# Nanobody mutations against a hemerythrin HHE domain protein

The target is a hemerythrin HHE cation binding domain-containing protein from Eubacteriales.

Target sequence: MRNLDLLRRQHDEILAIIGDIEGLIRKNDPAKTAPEMALAVNTLSGKLKMHLLSEDQHLYPALMDSSDPALKSTASDFYAEMGHLAETFAKFVQDYNVPAKILRDTGKFAADSKKVFDAVKNRISRESSRLYPLAEG

Starting nanobody, numbered sequentially rather than by an antibody scheme: DVQLVESGGGVVQPGGSLRLSCVASGYPVSLLRVGWYRQAPGKEREKVAHINRYGFTEYADSAKGRFTISRDESKNTVYLQMNSLRPEDTAAYYCRAFILKLLALYWGQGTLVTVSS

Predicted structure:
Amino acid sequence: MRNLDLLRRQHDEILAIIGDIEGLIRKNDPAKTAPEMALAVNTLSGKLKMHLLSEDQHLYPALMDSSDPALKSTASDFYAEMGHLAETFAKFVQDYNVPAKILRDTGKFAADSKKVFDAVKNRISRESSRLYPLAEG
Amino acid sequence: DVQLVESGGGVVQPGGSLRLSCVASGYPVSLLRVGWYRQAPGKEREKVAHINRYGFTEYADSAKGRFTISRDESKNTVYLQMNSLRPEDTAAYYCRAFILKLLALYWGQGTLVTVSS
Repeated sequence: MRNLDLLRRQHDEILAIIGDIEGLIRKNDPAKTAPEMALAVNTLSGKLKMHLLSEDQHLYPALMDSSDPALKSTASDFYAEMGHLAETFAKFVQDYNVPAKILRDTGKFAADSKKVFDAVKNRISRESSRLYPLAEG
Repeated sequence: DVQLVESGGGVVQPGGSLRLSCVASGYPVSLLRVGWYRQAPGKEREKVAHINRYGFTEYADSAKGRFTISRDESKNTVYLQMNSLRPEDTAAYYCRAFILKLLALYWGQGTLVTVSS
């Protein structure tokens, strides 16, 4: 049985940083908050990389080696989606990893953040309810 | 750094075939998520096909049944076999690699495919 407690803790850390960025956006004072938002974007990037690495090294190899075709199919779908989400997130970080980039178009930053953060939250929820239970079997 | 070099583009008549190659250097292709994209003049770049680390493939609707993405790890190369080509397949074709654990994207310079009579 793999220890999924680390993966769940990483989820909590990711959600907390997302909440911090969302709170900064709600202040609607980007000239003042852009440095802190850029720092939080970079911190989120590091936490998400560590989480994806943890899953890629330990969780997915085990699921993909299963003899159960339904389990492999579910794991494969989650893995493909993780790849798509990770690519979208990498672009988001590149676009907003310093204050000047955020200030270039703060409305676009807020809109892009909402799309990416909603996708990450949805993914975390589905990992907890669907993917991780498969690994516990 | 990963570098990608596409080749195999050219001019072909409708119904013809081409095989595009994307040679990767600097990273094992077996650890990459690799995709083919295309951009026709005046249009946005669109996904055509991709292959993940485990060999699973996905195709755009326009490519299903006609195009096949594959990987040769010994040559560190990803291929796109394009059959039954149509004039609407005319575009610049780009290879893109993504390294999941680094959250890093790499593009090739592209290879031009022209389908005309």

All structures and binding outcomes described here are computed predictions, not measurements.

## K101E and L105F

With K101E and L105F in CDR3, predicted affinity rises, and this mutant becomes the working design. Leu105 rests against the target's Glu87, while the larger phenylalanine also reaches Ala90. Glu101 keeps the lysine's contact with target Leu53 but brings a negative charge near the target's Asp56. Elsewhere, binder Leu100 gains target Leu52, and binder Arg33 loses its packing against target His84. The ring seems the likelier benefit, though this mutant cannot separate the two mutations.

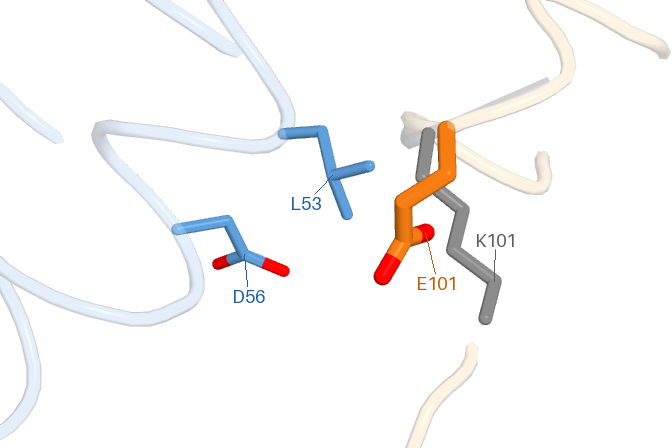
K101E beside target Leu53 and Asp56, with the old side chain in gray, the new one in orange and target residues in blue. Each close-up shows one of several predicted models, with close polar atoms joined by dashes; some don't hold up in repeat predictions, and the text doesn't count them.

## F56Q

F56Q in CDR2 raises predicted affinity and is carried forward. Phe56 lies against the target's Met64 and Ser76, whereas glutamine only grazes Ser76, Tyr79 and Ala80. Lighter contact does not explain the gain, although a polar side chain may suit a partly exposed position.

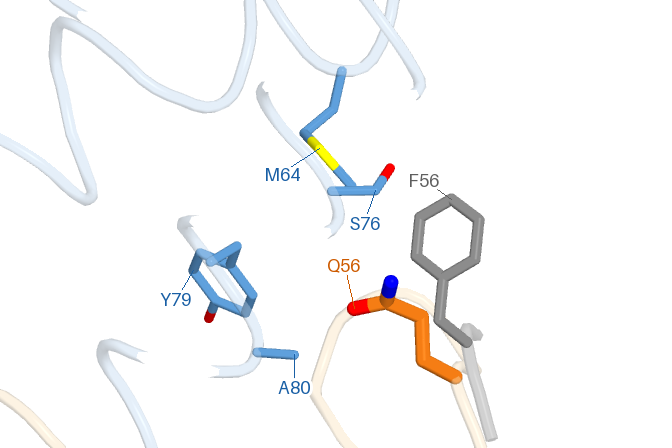
F56Q with target Met64, Ser76, Tyr79 and Ala80.

## R96L

Predicted affinity falls sharply with R96L in CDR3, so the arginine stays. Arg96 forms a salt bridge with target Glu87, and the leucine mutant cannot be placed reliably on the target. Leucine is shorter and uncharged, which suggests that the interface depends on this charge pair.

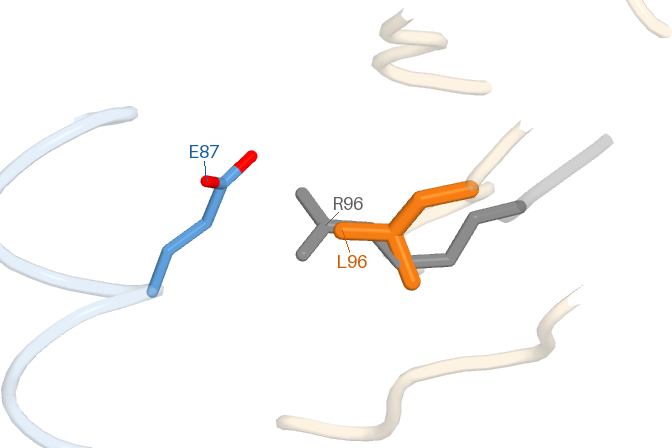
R96L with target Glu87.

## Q56N

Shortening the CDR2 amide with Q56N lowers predicted affinity, and the working design keeps glutamine. Asn56 makes a hydrogen bond to target Ser76, which Gln56 only brushes, but binder Leu100 loses contact with target Asp56. That loss may outweigh the new bond, since an exposed hydrogen bond often just replaces one to water.

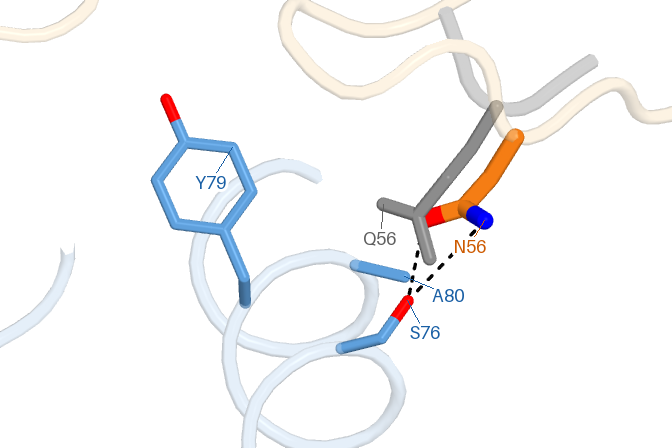
Q56N with target Ser76, Tyr79 and Ala80.

## H50R, F98L, L103I and F105Y

Combining H50R in CDR2 with F98L, L103I and F105Y in CDR3 makes predicted affinity fall steeply, and none is kept. In the working design, His50 skims target Glu87, while binder Phe98, Leu103 and Phe105 together cover the target's Lys49, Ala86, Glu87, Phe89 and Ala90. The mutant has no dependable bound structure. Reshaping this hydrophobic cluster may spoil its fit, but no single mutation can be blamed.

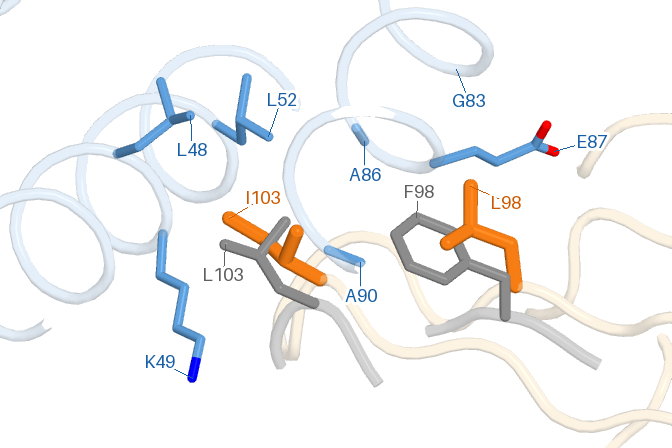
L103I and F98L with target residues including Lys49, Ala86, Glu87 and Ala90.

## F105L

When F105L restores the starting residue, predicted affinity falls, so Phe105 remains. Leucine still meets target Glu87 but no longer reaches Ala90. Binder Leu103 also loses target Ala86, while binder Leu100 picks up target Leu53. This reversion isolates position 105 and supports the idea that the ring helps by covering more of the target helix.

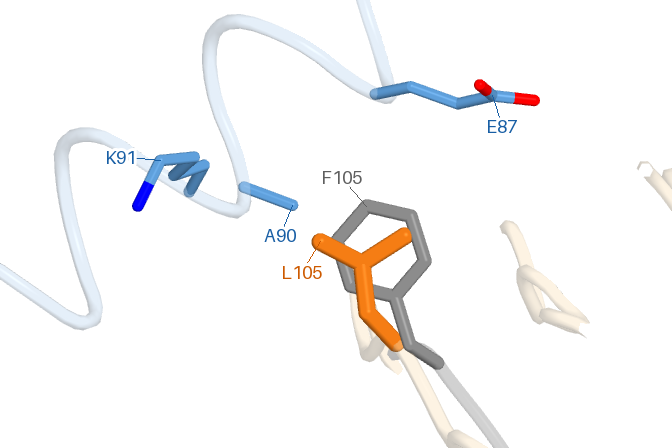
F105L with target Glu87, Ala90 and Lys91.

## Y54R

Predicted affinity rises with Y54R in CDR2, which joins the working design. Arginine preserves the tyrosine's contacts with target Met64 and Tyr79 and adds a salt bridge to target Asp65. Its long stem probably stands in for the ring while its tip pairs with the acid. In CDR3, Leu100 gains target Leu53, the Glu101 backbone gains a hydrogen bond to target Lys49, and Leu103 loses target Ala86.

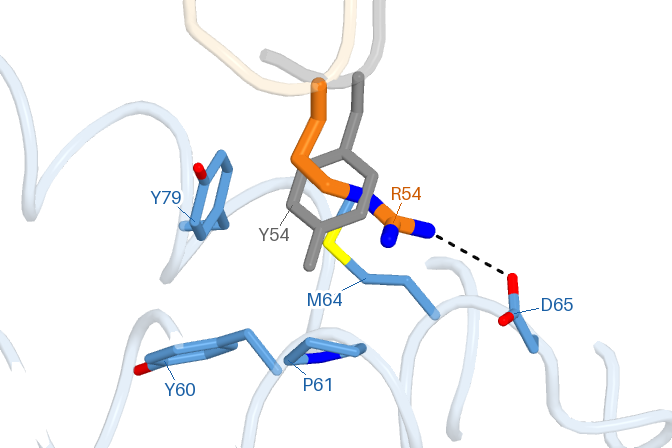
Y54R with target Tyr60, Pro61, Met64, Asp65 and Tyr79.

## R53I

The neighboring mutation R53I lowers predicted affinity and is dropped. Arg53 forms a salt bridge with target Asp56, whereas isoleucine makes only glancing contact with that residue and target Tyr79. Binder Arg33 switches to the target's Asp56 and Tyr79, leaving Gly83, His84 and Glu87. One arginine apparently cannot serve both acidic sites.

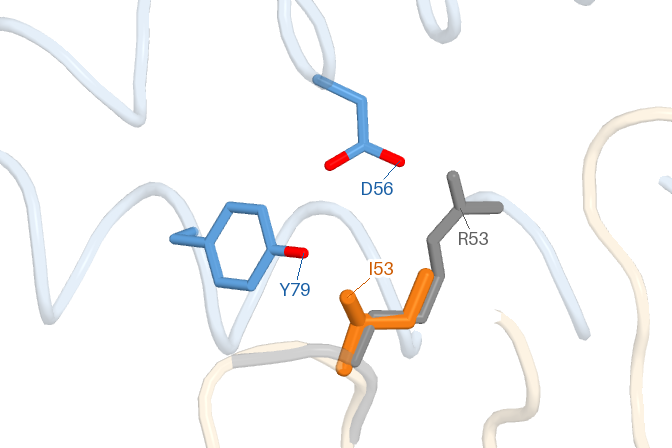
R53I with target Asp56 and Tyr79.

## F105K

F105K brings a large fall in predicted affinity, and phenylalanine is retained. The ring lies across target Glu87 and Ala90, but lysine finds no lasting contact, even with an acid nearby. This position seems to need a broad nonpolar surface more than a complementary charge.

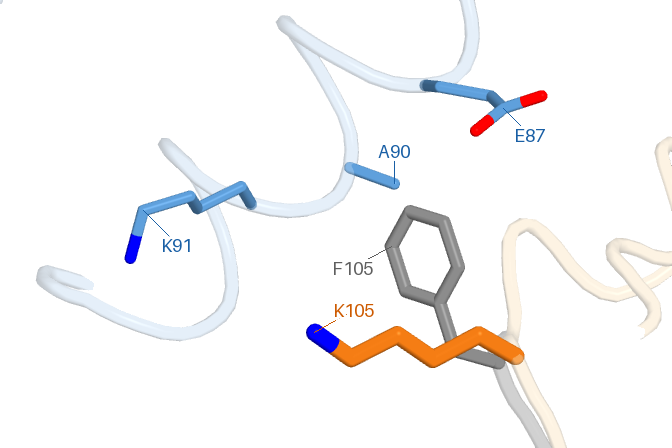
F105K with target Glu87, Ala90 and Lys91.

## G55L and A104L

With G55L in CDR2 and A104L in CDR3, predicted affinity is essentially unchanged, and the working design stays as it is. Neither position engages the target consistently before or after, so the added bulk probably has nothing to bury against. The hydrogen bond from the binder's Glu101 backbone to target Lys49 disappears without an evident net cost.

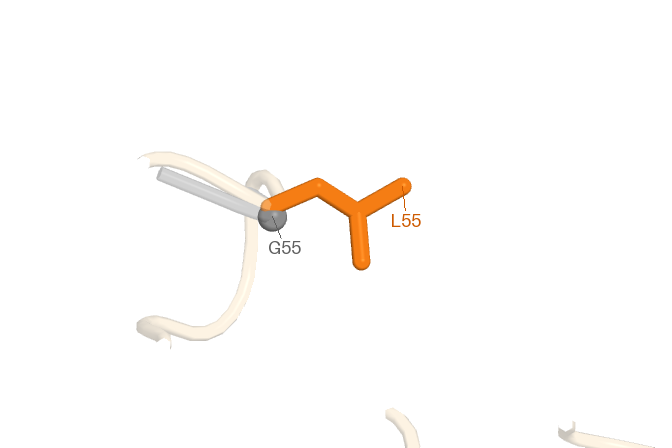
G55L, with no target residue close enough to be drawn.

## E101T and L103S

Predicted affinity falls a long way with the CDR3 pair E101T and L103S, and both are discarded. Beforehand, Glu101 touches target Leu53 and bonds through its backbone to target Lys49, while Leu103 sits against the target's Lys49, Phe89 and Ala90. Afterward, the binder's placement is uncertain. Trading leucine for a small polar serine plausibly removes important packing, though Thr101 may contribute too.

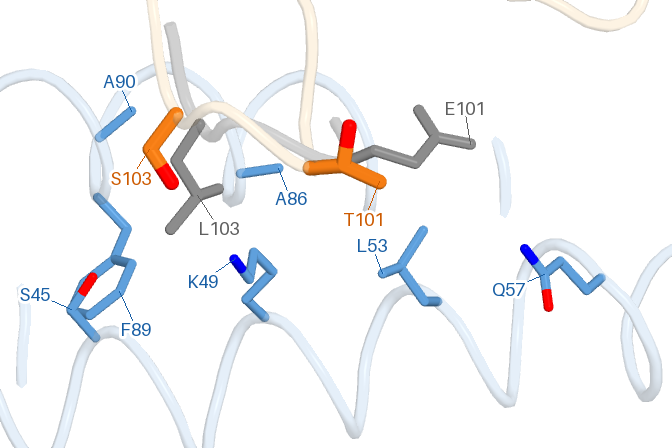
L103S and E101T laid onto the working design's pose, with target residues including Lys49, Leu53, Phe89 and Ala90.

## R53L, F98L, L103Y and F105V

The mutant carrying R53L, F98L, L103Y and F105V shows a steep fall in predicted affinity and is set aside. It removes the charge that pairs with target Asp56 and resizes the side chains gathered around target Ala90. No reliable complex emerges, and the costs of lost charge and altered shape cannot be told apart.

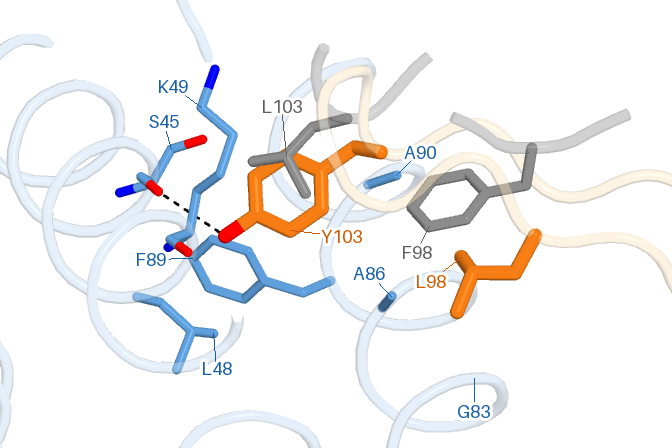
L103Y and F98L with target residues including Lys49, Ala86, Phe89 and Ala90.

## R33S, R54Y, F98L and L103I

Together, R33S, R54Y, F98L and L103I lower predicted affinity greatly, leaving the working design unchanged. Arg33 in CDR1 touches target Gly83, hydrogen bonds to His84 and pairs with Glu87, while binder Arg54 pairs with target Asp65. Serine and tyrosine cannot supply those salt bridges, and the CDR3 mutations may loosen the packing near target Ala90. The mutant's position is too uncertain to show its contacts.

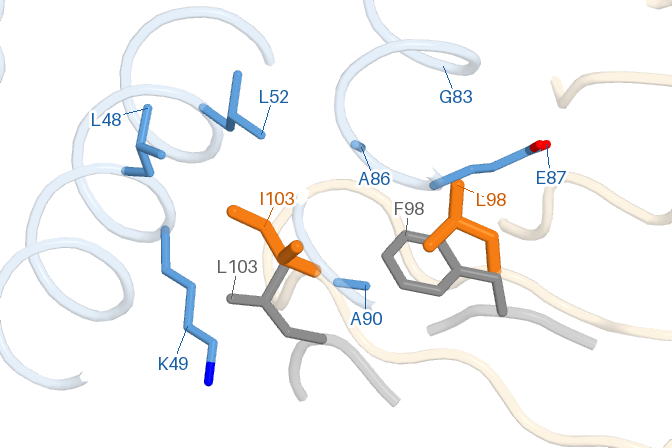
L103I and F98L with target residues including Leu48, Lys49, Leu52, Ala86 and Ala90.

## L31K, I99A, L102T and A104L

With L31K in CDR1 and I99A, L102T and A104L in CDR3, predicted affinity rises, and all four enter the working design. None of the old residues has a persistent target contact, and among the new ones only Thr102 brushes target Lys49. The contacts do not account for the gain. Loop shape or reduced hydrophobic exposure may matter, but no individual mutation can take the credit.

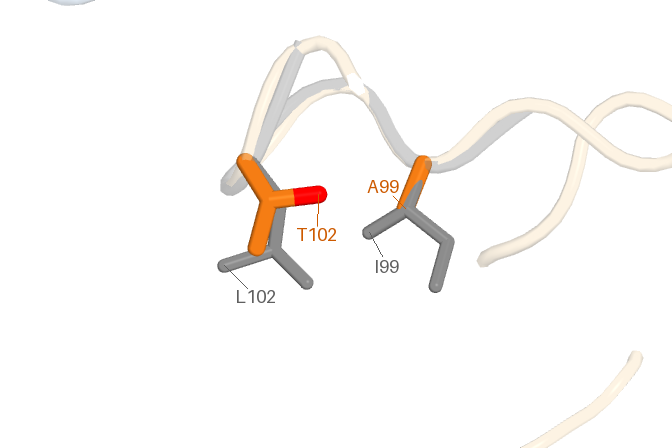
L102T and I99A, with no target residue near enough to be drawn.

## R54G and R96A

R54G with R96A sends predicted affinity sharply down, so both arginines stay. The mutations remove the side chains that pair with target Asp65 and Glu87, including the stem that rests on target Met64 and Tyr79. The mutant has no well-defined binding mode. This agrees with R96L, although the share due to R54G is unknown.

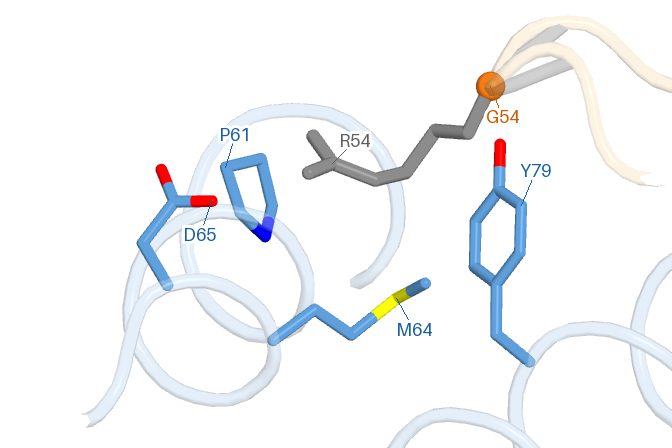
R54G laid onto the working design's pose, with target Pro61, Met64, Asp65 and Tyr79.

## F98Y

Predicted affinity falls heavily with F98Y, which is not adopted. Phe98 fits against the target's Ala86, Glu87 and Ala90, and one added hydroxyl is enough to leave the complex unresolved. The ring probably sits too snugly to accommodate an extra polar group. The mutants containing F98L also fared badly, but each carried other mutations.

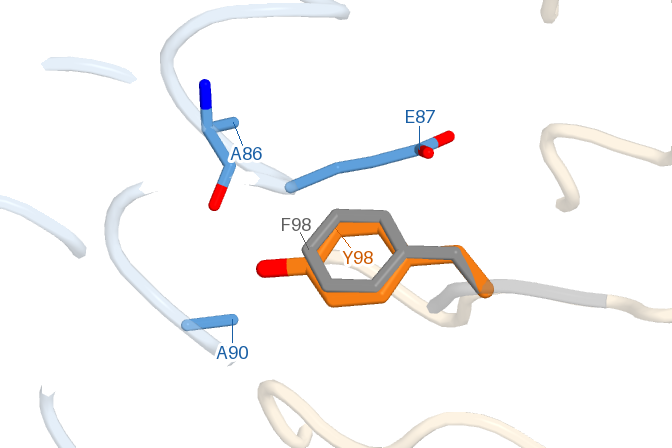
F98Y with target Ala86, Glu87 and Ala90.

## R33Y, R53S, L103Y and F105Y

A large fall in predicted affinity follows R33Y, R53S, L103Y and F105Y, and the working design is retained. The two arginines pair with target Glu87 and Asp56. Binder Leu103 meets target Lys49 and Ala90, and binder Phe105 spans target Glu87, Ala90 and Lys91. The mutant yields no trustworthy arrangement, perhaps because it both loses salt bridges and pushes hydroxyls into the nonpolar cluster.

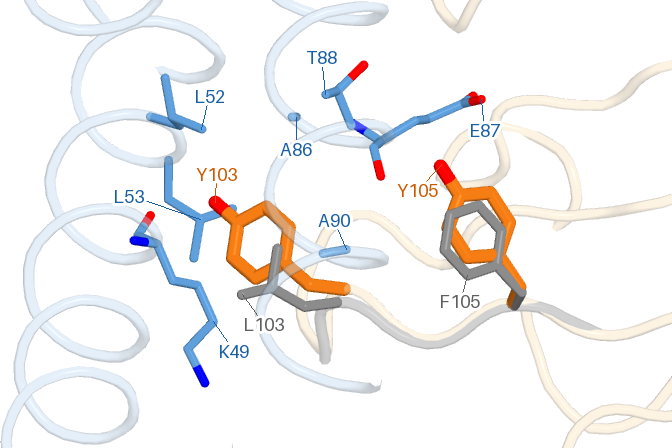
L103Y and F105Y with target residues including Lys49, Leu53, Glu87 and Ala90.

## The resulting design

The best design overall carries L31K, Y54R, F56Q, I99A, K101E, L102T, A104L and L105F. Its predicted affinity is far above that of the starting nanobody, and its interface is modelled with confidence.

Final sequence: DVQLVESGGGVVQPGGSLRLSCVASGYPVSKLRVGWYRQAPGKEREKVAHINRRGQTEYADSAKGRFTISRDESKNTVYLQMNSLRPEDTAAYYCRAFALETLLFYWGQGTLVTVSS

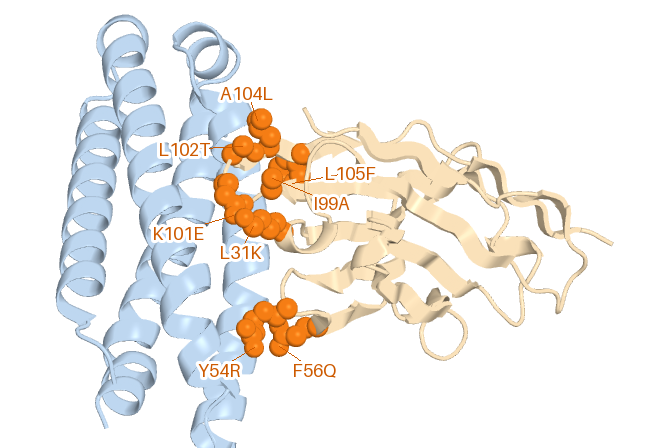
The whole final complex, with the target in pale blue, the binder in pale orange and side chains that differ from the start as orange spheres.

## What this target wants from a binder

The predictions favor arginines facing the acids on this helical surface. Binder Arg33 and Arg96 pair with target Glu87, binder Arg53 with target Asp56, and binder Arg54 with target Asp65. Single mutations support positions 53, 54 and 96, whereas Arg33 is changed only alongside other residues. Binder Arg33 and Glu58 also hydrogen bond to target His84, though Glu58 is untested.

They also favor closely fitted nonpolar side chains in CDR3. Phenylalanines at 98 and 105 cover the target helix around Glu87 and Ala90, and each outperforms the replacements tried singly. Binder Leu103 lies against target Lys49 and Ala90, and binder Leu100 against target Leu52, Leu53 and Asp56. The case for these leucines is less direct, since position 103 varies only in combinations and position 100 never varies.

Elsewhere on the binder, glutamine is preferred to phenylalanine or asparagine at 56, and in the final model it hydrogen bonds to the backbone of target Ser76. Binder Glu101 touches target Leu53 and bonds through its backbone to target Lys49, with no evidence that its charge helps. Loop positions with little target contact leave room for variation.

The predictions argue against removing the paired arginines, placing tyrosine at 98, placing leucine or especially lysine at 105, and reshaping several residues of the hydrophobic cluster at once.